# Designing an antibody Fv against phosphoribosyl-ATP pyrophosphatase

Target, bacterial phosphoribosyl-ATP pyrophosphatase: MSEANLIVKPEIVIESPHPQVALVNVPAMELGISLQNLYDLIQERKELRPEGSYTTYLFDSGLDKILKKVGEESAETIIAAKNAANEETRKLLAGEISDLLYHLLVLMVERKVGLADIQAELHQRAGKPAKK

Starting Fv, numbered sequentially along each chain: VH: EVQLQQSGPELVQPGASVKISCKTSGYSFTTYAMHWVKQSHGKSLEWIGGIGTRFDLTSYKQSFKDKATLTVDKSSSTAYMELNSLTSEDSAVYYCATTSKDYWGQGTLVTVSA VL: DILLTQSPAILSVSPGERVSFSCRASQSINDYLHWFQQRINGSPRLLIEYVTTSLSGIPSRFSGSGSGTDFTLTINSVESEDIADYYCQQSFSSPPTFGSGTKLEIK

Backbone model:
Amino acid sequence: MSEANLIVKPEIVIESPHPQVALVNVPAMELGISLQNLYDLIQERKELRPEGSYTTYLFDSGLDKILKKVGEESAETIIAAKNAANEETRKLLAGEISDLLYHLLVLMVERKVGLADIQAELHQRAGKPAKK
Amino acid sequence: EVQLQQSGPELVQPGASVKISCKTSGYSFTTYAMHWVKQSHGKSLEWIGGIGTRFDLTSYKQSFKDKATLTVDKSSSTAYMELNSLTSEDSAVYYCATTSKDYWGQGTLVTVSA
Amino acid sequence: DILLTQSPAILSVSPGERVSFSCRASQSINDYLHWFQQRINGSPRLLIEYVTTSLSGIPSRFSGSGSGTDFTLTINSVESEDIADYYCQQSFSSPPTFGSGTKLEIK
């Protein structure tokens, strides 16, 4: 399956203006579309609660279960990051980061926080002097 | 103006099937899932099932899995519910509704007579 | 399935009185409790979502409170247009379920 999308990390897109960097920014735009599609899918799953869906299990269990999964996936991401020493282990880290992102999207749907809200917050911070 | 316009009342015999339509206008059809609700005379509301209009997911209350079939036609912005093998216990008003904007159809009376 | 028990079945009050509708869930549903109004020959109308959030256009005399398993809809000064059936509905888990309703009558 297309695990290549899980390995691509667009974390440096804004810091290095270069013709190839501009082309790399295209993957970041594709990731944003993918996240929005996943958010919308999760929202439809929350609304319909299809039988047998892991997403249904999360919503039926409630906010505390969702929060617990966010904590668990955060810990798994930390462990995977400490172990990421080669291509294979960095791929595993991308998997754990993707699991964390998924559960953060579930949390966002649960609390009615959209990707546009996140984008607005990040945009506001990019326009401000650095602070802690 | 948002409207959910349901097909007209149905008078049918036991064992028949009916297909109720719910035509939407005034909003983007794929924005919200469509739900179907039964209300028997003098009784509360009972959720039958729902269908996602963007990803085509379906979900049914267990008691309606063999009774109701939900479909959508995105090109006409119309949702459908088919009820099969009708009995007098299926006589009710049936509503379509969206979940996040609180739009309900006007209801479709189904009467199953001997 | 989560059972919602509404009480009483009928509330009969005079105009201007304060009324409260009770809804009890058979298990915790956090804040996933919604209130609907249904006038005679009308479709259900969502009044309050998520326990306390009023929909646009809902008169301020309507309010909701509660958490977990015990929820209340309140009309602080009943008007004649409020004659209707009132239902609670949970969206915490599938299948979504409705309470049996409370009929509001005006003396």
């Amino acid at each position: 399956m297309s695990e290549a999308n899980l390995i691509v990390k667009p974390e440096i897109v804004i810091e290095s203006p270069h013709p190839q960097v501009a082309l790399v920014n295209v993957p970041a735009m594709e990731l944003g579309i993918s996240l929005q599609n996943l958010y919308d899918l999760i929202q439809e799953r929350k609304e319909l609660r299809p039988e047998g869906s892991y997403t249904t299990y999360l919503f039926d269990s409630g906010l505390d279960k969702i929060l617990k999964k966010v904590g668990e996936e955060s810990a798994e991401t930390i462990i995977a990051a400490k172990n990421a020493a080669n291509e294979e282990t960095r791929k595993l880290l991308a998997g754990e980061i993707s699991d964390l992102l998924y559960h953060l999207l579930v949390l966002m749907v649960e609390r009615k926080v959209g990707l546009a809200d996140i984008q607005a917050e990040l945009h506001q911070r990019a326009g401000k002097p650095a602070k802690k | 103006e948002v409207q959910l316009q349901q097909s007209g009342p149905e008078l049918v015999q036991p064992g028949a099937s009916v297909k109720i339509s719910c035509k939407t206008s005034g909003y983007s059809f794929t924005t919200y899932a469509m739900h179907w609700v039964k209300q028997s005379h003098g009784k509360s509301l009972e959720w039958i099932g729902g269908i996602g209009t963007r990803f085509d997911l379906t979900s049914y209350k267990q008691s309606f899995k063999d009774k109701a079939t939900l479909t959508v036609d995105k090109s006409s912005s119309t949702a459908y519910m088919e009820l099969n093998s009708l009995t007098s216990e299926d006589s009710a008003v049936y509503y379509c509704a969206t979940t996040s904007k609180d739009y309900w159809g006007q209801g479709t009376l189904v009467t199953v007579s001997a | 399935d989560i059972l919602l028990t509404q009480s009483p079945a009928i509330l009969s009050v005079s105009p201007g009185e304060r009324v409260s509708f009770s809804c009890r869930a058979s298990q915790s549903i956090n804040d996933y409790l919604h209130w609907f109004q249904q006038r005679i020959n009308g479709s259900p109308r969502l009044l309050i979502e998520y326990v306390t959030t009023s929909l646009s256009g809902i008169p301020s005399r309507f309010s909701g409170s509660g958490s977990g398993t015990d929820f209340t809809l309140t009309i602080n000064s009943v008007e004649s247009e409020d004659i209707a059936d009132y239902y609670c509905q949970q969206s915490f888990s599938s299948p979504p379920t409705f309470g049996s309703g409370t009929k509001l009558e005006i003396k």

The structures and binding outcomes here were all computed, with no experimental measurements behind them.

## CDR-H2 and the light-chain contact with target K112

The first mutant combined heavy-chain S59R with light-chain Y50I. S59 had rested against target L48 and hydrogen-bonded to the backbone of L48 and R49, while Y50 had lain against target K112. The pair was annotated as reducing predicted affinity, and the starting design remained the reference. No reliable bound structure emerged. Arginine may have been too long for the serine's site, or isoleucine a poor substitute for the ring.

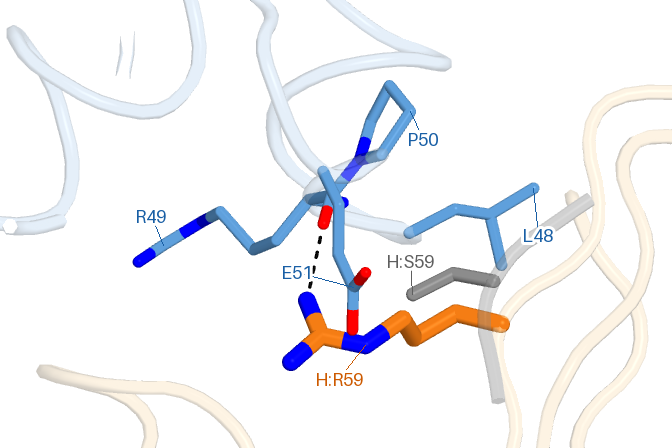
Heavy-chain S59R near target L48, R49, P50 and E51, with the old side chain in gray, the new one in orange and target residues in blue. Here and below, any dashes link polar atoms that lie close in one sampled model; the text goes by what most predictions agree on, which may be fewer bonds.

Heavy-chain F55L/D56N changed neighboring CDR-H2 residues. F55 had covered target D40, L41 and E44, with a backbone hydrogen bond to E44, which D56 only grazed. The predicted consequence was weakened binding. The mutant could not be placed with confidence; leucine may have covered the helix less fully than phenylalanine, though the replacements were not separated.

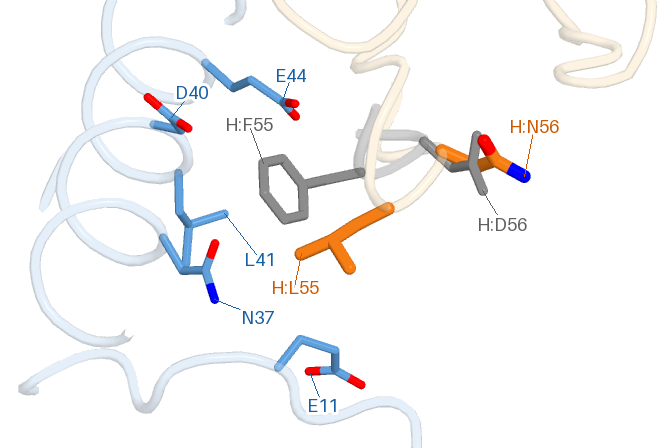
Heavy-chain F55L/D56N near target N37, D40, L41 and E44.

Heavy-chain L57I replaced a leucine that had leaned on target E44 and R45. Predicted affinity following this replacement turned out higher, and the mutant became the reference. I57 kept those contacts and also reached target L48 and P50. The two side chains are the same size, so branching closer to the backbone probably gave a better fit to this nonpolar patch.

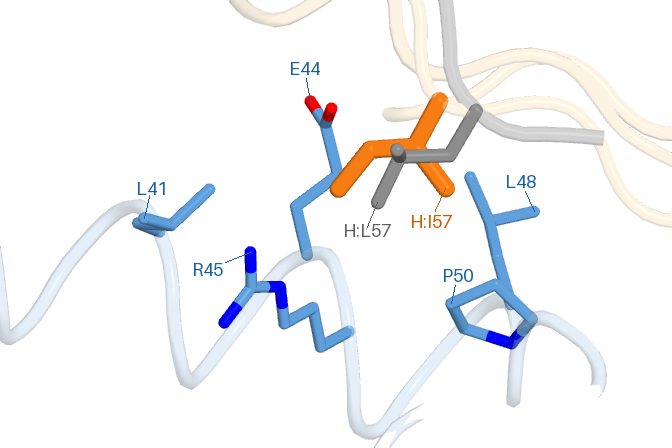
Heavy-chain L57I with target L41, E44, R45, L48 and P50.

Heavy-chain I57Y and light-chain Y50F altered that isoleucine, in contact with target E44, R45, L48 and P50, and the tyrosine against target K112. With both swapped in, the Fv ended up a much weaker binder in the prediction. Its bound position was uncertain. A ring may have fitted poorly at heavy-chain 57, but loss of the light-chain hydroxyl could also have mattered.

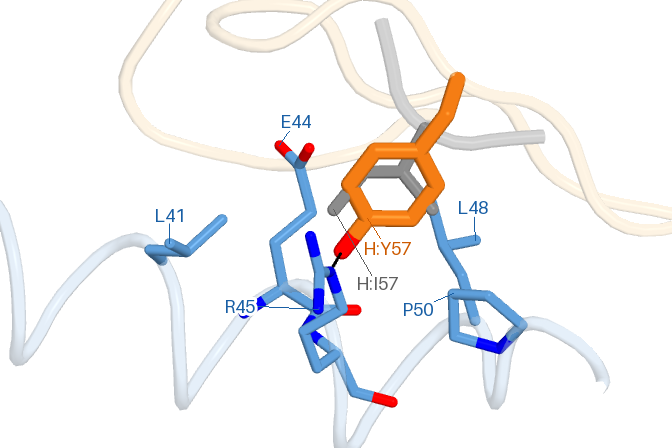
Heavy-chain I57Y with target L41, E44, R45, L48 and P50.

## CDR-L3 and the heavy-chain loops

Heavy-chain T53S/S100G came with light-chain F92N/S93K. T53 had brushed target E44, and S100 had no lasting contact. F92 had touched target G62 and made a backbone hydrogen bond to R49, while S93 sat against target D60. The computed annotation was affinity-enhancing, and all four replacements passed into the reference.

Light-chain N92 kept the bond to R49 but left G62, and K93 only skimmed R49 and D60. Heavy-chain S53 and G100 made no steady contact. Heavy-chain A33 also lost its packing with target E47, and R54 and F55 their backbone bonds to target E44. The contacts did not explain the gain.

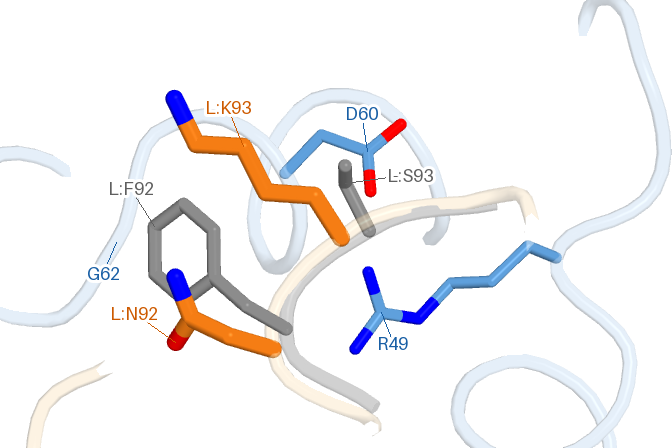
Light-chain F92N/S93K beside target R49, D60 and G62.

Heavy-chain R54Y/S59Q was joined with light-chain Y32S/Y50L. R54 had formed a salt bridge with target D40 and a hydrogen bond to N37, and S59 had held the target backbone at L48 and R49. Y32 had packed against and hydrogen-bonded to target K46 and E110, and Y50 had met target K112. The modelled consequence was greatly weakened binding. No dependable structure resulted, but disturbing polar contacts on both chains was a plausible cause.

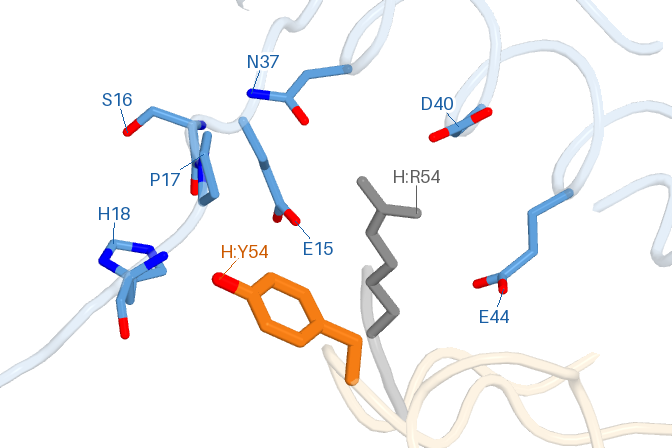
Heavy-chain R54Y, laid onto the reference's pose, with target residues including N37, D40 and E44.

The next mutant carried heavy-chain G50T/T99L and light-chain N92F/S94T. G50 had grazed target L48, and T99 had hydrogen-bonded to target E47. The backbones of N92 and S94 had bonded to target R49 and D60 respectively, with S94 also resting on R49. Computed affinity following these replacements turned out far lower, with no trustworthy placement. Leucine lacks the hydroxyl that suited E47, and the new threonines may have crowded their sites.

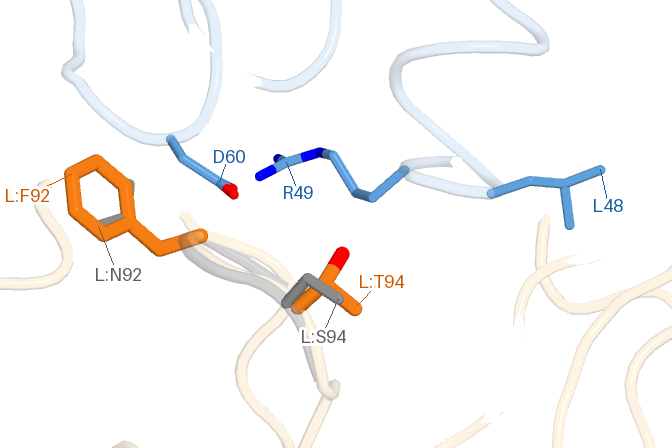
Light-chain N92F/S94T, laid onto the reference's pose, with target L48, R49 and D60.

Heavy-chain F55Y/I57F was tried with light-chain S91A/S94E. F55 had lain over target D40, L41 and E44, and I57 over E44, R45, L48 and P50. S91 and S94 had made backbone bonds to target R49 and D60 respectively. Swapping these in left a far weaker predicted binder whose contacts could not be established. Extra bulk against the helix, or a glutamate near the acidic D60, might have been responsible.

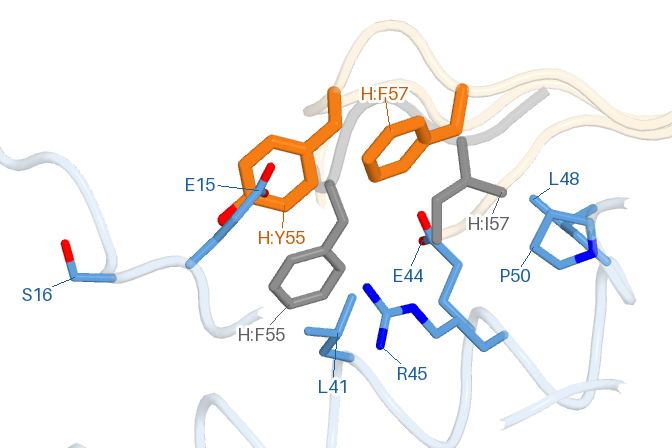
Heavy-chain F55Y/I57F, laid onto the reference's pose, with target residues including L41, E44, R45, L48 and P50.

## CDR-H1, CDR-L1 and their surroundings

Heavy-chain A33I was paired with light-chain Y32K. A33 had touched target L48, while Y32 had packed against and hydrogen-bonded to target K46 and E110. The prediction annotated the pair as affinity-enhancing, and it became the reference.

Heavy-chain I33 spanned target E44, E47 and L48. Light-chain K32 formed a salt bridge with target E110, although it sat near the like-charged K46. The heavy-chain G100 backbone gained a hydrogen bond to E47, while heavy-chain T99 stopped packing there. Fuller coverage of the helix, the salt bridge, or both could have accounted for the gain.

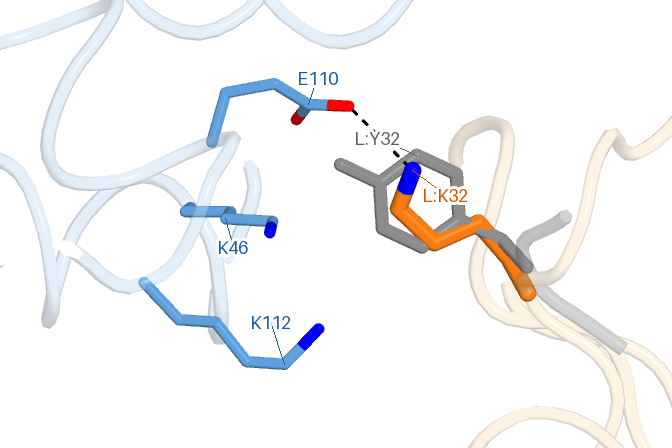
Light-chain Y32K with target K46, E110 and K112.

Light-chain K93E reversed the charge of a residue that rested on target D60 in this reference. The expected consequence was weakened binding. E93 still touched D60, and heavy-chain T99 regained its packing with target E47. Since the contact survived, the likely cost was electrostatic: a carboxylate now sat beside an aspartate, where lysine had offered the opposite charge.

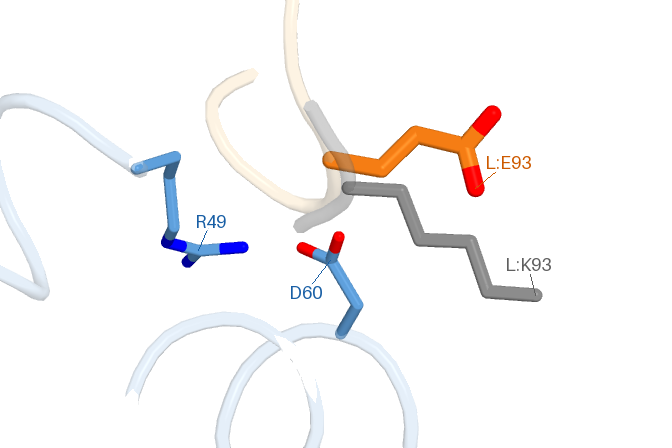
Light-chain K93E beside target R49 and D60.

Heavy-chain I33V/D56N shortened the isoleucine lying on target E44, E47 and L48 and neutralized an aspartate that just reached E44. Predicted affinity turned out essentially unchanged, and the reference was kept. V33 touched the same residues, N56 had no steady contact, and heavy-chain T99 again packed against E47. Valine seemed sufficient here, and the apparent tolerance of D56N pointed to F55L as the costlier part of the earlier F55L/D56N mutant.

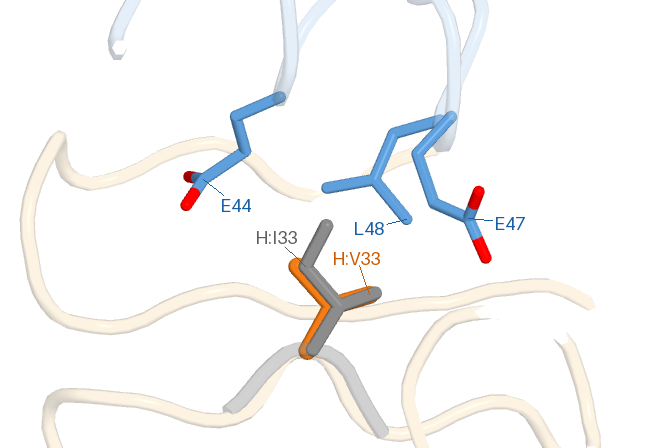
Heavy-chain I33V with target E44, E47 and L48.

Heavy-chain G50W/G52K was combined with light-chain K32Y/N92W. Both glycines had lightly touched target L48, and G52 also E44. K32 had paired with target E110, and the N92 backbone had bonded to target R49. With these swapped in, the Fv was predicted to bind far more weakly. No convincing complex was obtained. Large side chains at the glycine sites may have obstructed the helix, though the light-chain replacements could have contributed.

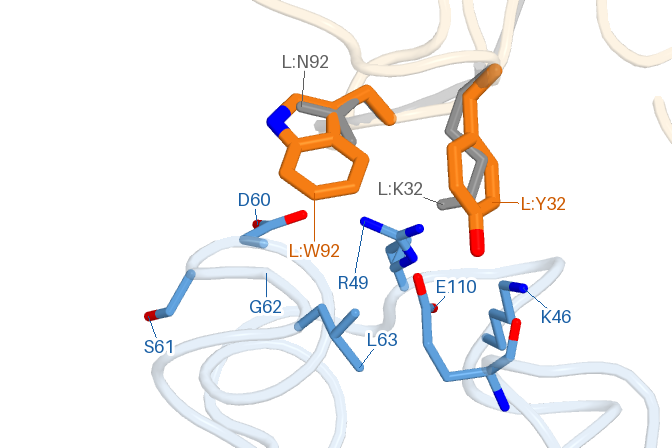
Light-chain K32Y/N92W, laid onto the reference's pose, with target residues including K46, R49, D60, G62 and E110.

## Around target E44, L48 and R49

Heavy-chain I33V/F55Y/I57F came with light-chain Y50R. Between them, the heavy-chain residues had covered target D40, L41, E44, R45, E47, L48 and P50, and Y50 had lain against target K112. The computed annotation was strongly affinity-reducing.

Heavy-chain V33 kept its contacts, Y55 traded packing against D40 for a bond to the target N37 backbone, and F57 touched L41, E44 and R45 but left L48 and P50. Light-chain R50 brought positive charge next to K112, although light-chain E49 gained a salt bridge there. The hydrogen bonds from heavy-chain S59 to target R49 and from light-chain S94 to target D60 disappeared. Charge repulsion and a looser hold on the target's loops were both plausible causes.

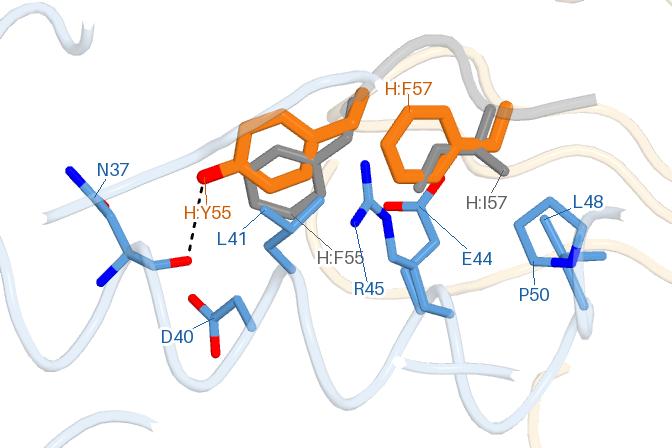
Heavy-chain F55Y/I57F with target N37, D40, L41, E44, R45, L48 and P50.

Heavy-chain G52S/K101F replaced a glycine that had skimmed target E44 and L48 and a lysine without steady target contact. The predicted consequence was strengthened binding, and the mutant became the reference. S52 hydrogen-bonded to E44, F101 only brushed target E47, and heavy-chain I57 no longer packed against E44. A small hydroxyl side chain may have fitted at position 52 where lysine perhaps had not, but a contribution from K101F could not be excluded.

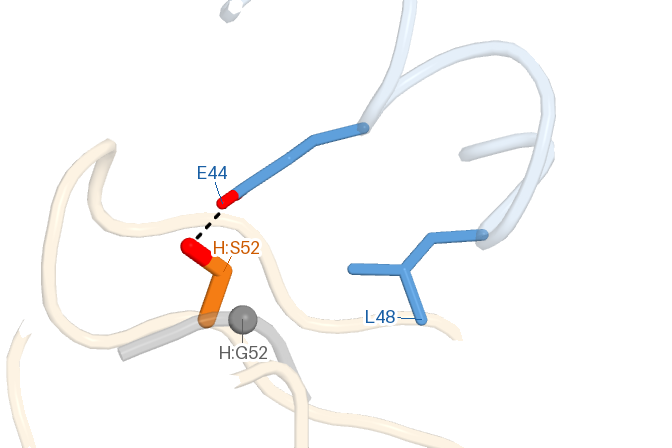
Heavy-chain G52S beside target E44 and L48.

Heavy-chain I51A and light-chain S91N changed, respectively, a residue in marginal contact with target L48 and one whose backbone bonded to target R49. Modelled affinity following the pair turned out about the same, and neither was carried forward. Both contacts persisted, probably because neither depended much on the side chain.

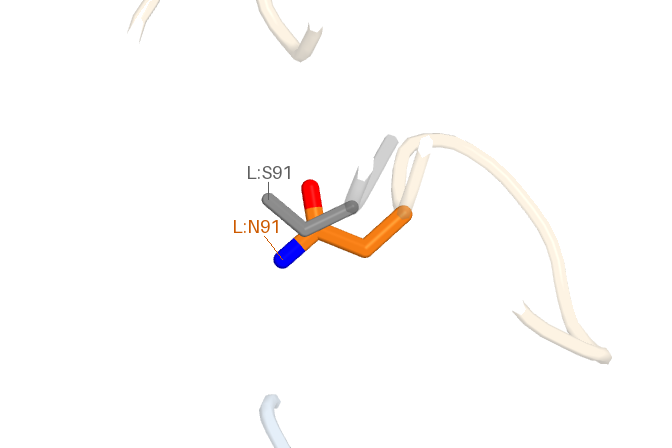
Light-chain S91N, with no target residue close enough to be drawn.

Heavy-chain S59D replaced the serine that nestled against target L48 and hydrogen-bonded to its backbone. With this replacement alone, the Fv ended up a far weaker predicted binder. D59 instead touched target P50 and bonded to the E51 backbone, and light-chain S94 lost its bond to target D60. Serine can donate a hydrogen bond to a backbone carbonyl, whereas charged aspartate cannot. The earlier mutants with arginine or glutamine here suggested that size mattered too, though both carried other replacements.

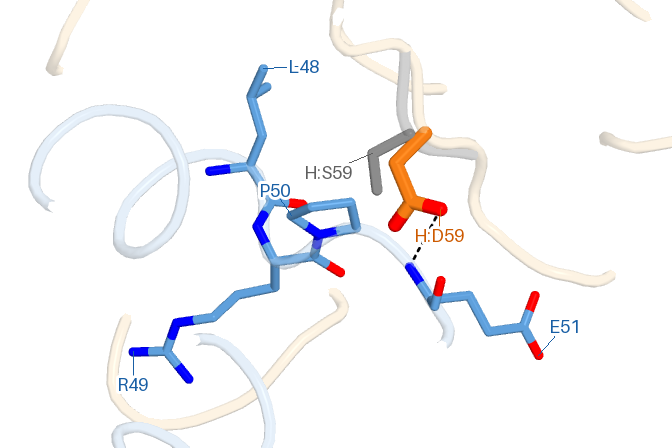
Heavy-chain S59D with target L48, R49, P50 and E51.

Heavy-chain I33N and light-chain Y50W replaced the isoleucine across target E44, E47 and L48 and the tyrosine on target K112. The pair was annotated as sharply reducing predicted affinity and was not kept. N33 retained E44 and L48 but lost E47, against which heavy-chain T99 packed again, and W50 scarcely reached K112. Asparagine probably suited the surface around L48 less well than isoleucine or valine, and tryptophan may have fitted poorly beside the lysine.

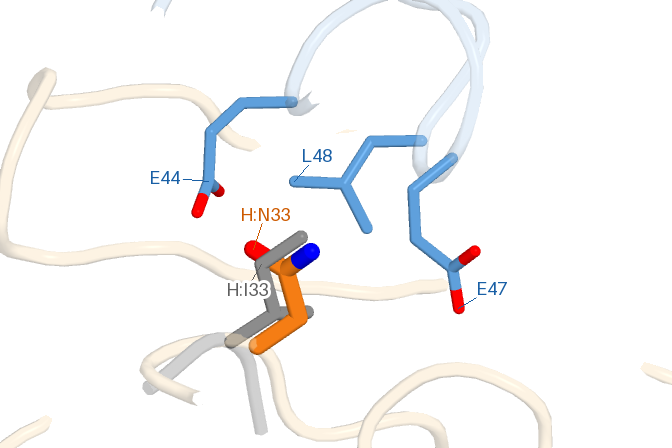
Heavy-chain I33N with target E44, E47 and L48.

## The whole interface

The best design carried heavy-chain A33I/G52S/T53S/L57I/S100G/K101F and light-chain Y32K/F92N/S93K. It was predicted to bind far better than the starting Fv, with moderate confidence in the modelled interface.

Its sequence: VH: EVQLQQSGPELVQPGASVKISCKTSGYSFTTYIMHWVKQSHGKSLEWIGGISSRFDITSYKQSFKDKATLTVDKSSSTAYMELNSLTSEDSAVYYCATTGFDYWGQGTLVTVSA VL: DILLTQSPAILSVSPGERVSFSCRASQSINDKLHWFQQRINGSPRLLIEYVTTSLSGIPSRFSGSGSGTDFTLTINSVESEDIADYYCQQSNKSPPTFGSGTKLEIK

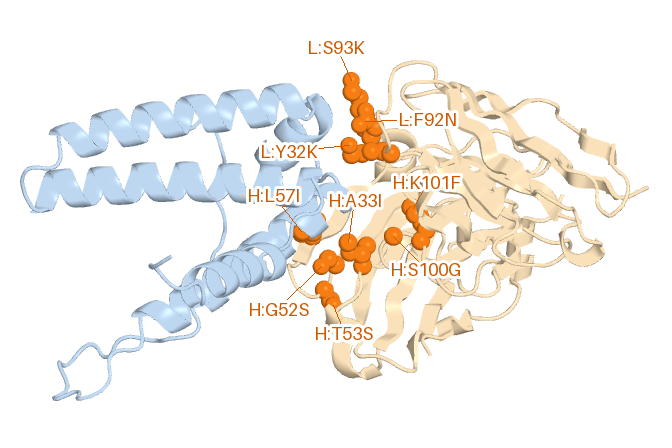
The final complex, with the target in pale blue, the binder in pale orange and side chains that differ from the start as orange spheres.

Along the target helix, the predictions favored compact, branched, nonpolar side chains: isoleucine or valine at heavy-chain 33, over E44, E47 and L48, and isoleucine at heavy-chain 57, over L48 and the adjoining P50. Heavy-chain F55 covered target D40, L41 and E44. Small hydrogen-bond donors were favored at heavy-chain 59, against the L48 backbone, and probably at heavy-chain 52, against E44. The best design also placed heavy-chain H35 and the G100 backbone on target E47, with salt bridges from heavy-chain R54 and K65 to target D40 and E51 respectively.

On the light chain, the predictions favored lysine over glutamate at 93, beside target D60. The best design had K32 paired with target E110, Y50 against target K112, and backbone hydrogen bonds from positions 91, 92 and 94 to target R49 and D60.

The clearest things to avoid, according to the predictions, were acidic side chains at heavy-chain 59 and light-chain 93, each tested alone. Rings at heavy-chain 57, bulk at heavy-chain 50 and 52, asparagine at heavy-chain 33, and replacements of heavy-chain F55 or light-chain Y50 also accompanied weaker predicted binding, but only in combined mutants, so those warnings were less certain.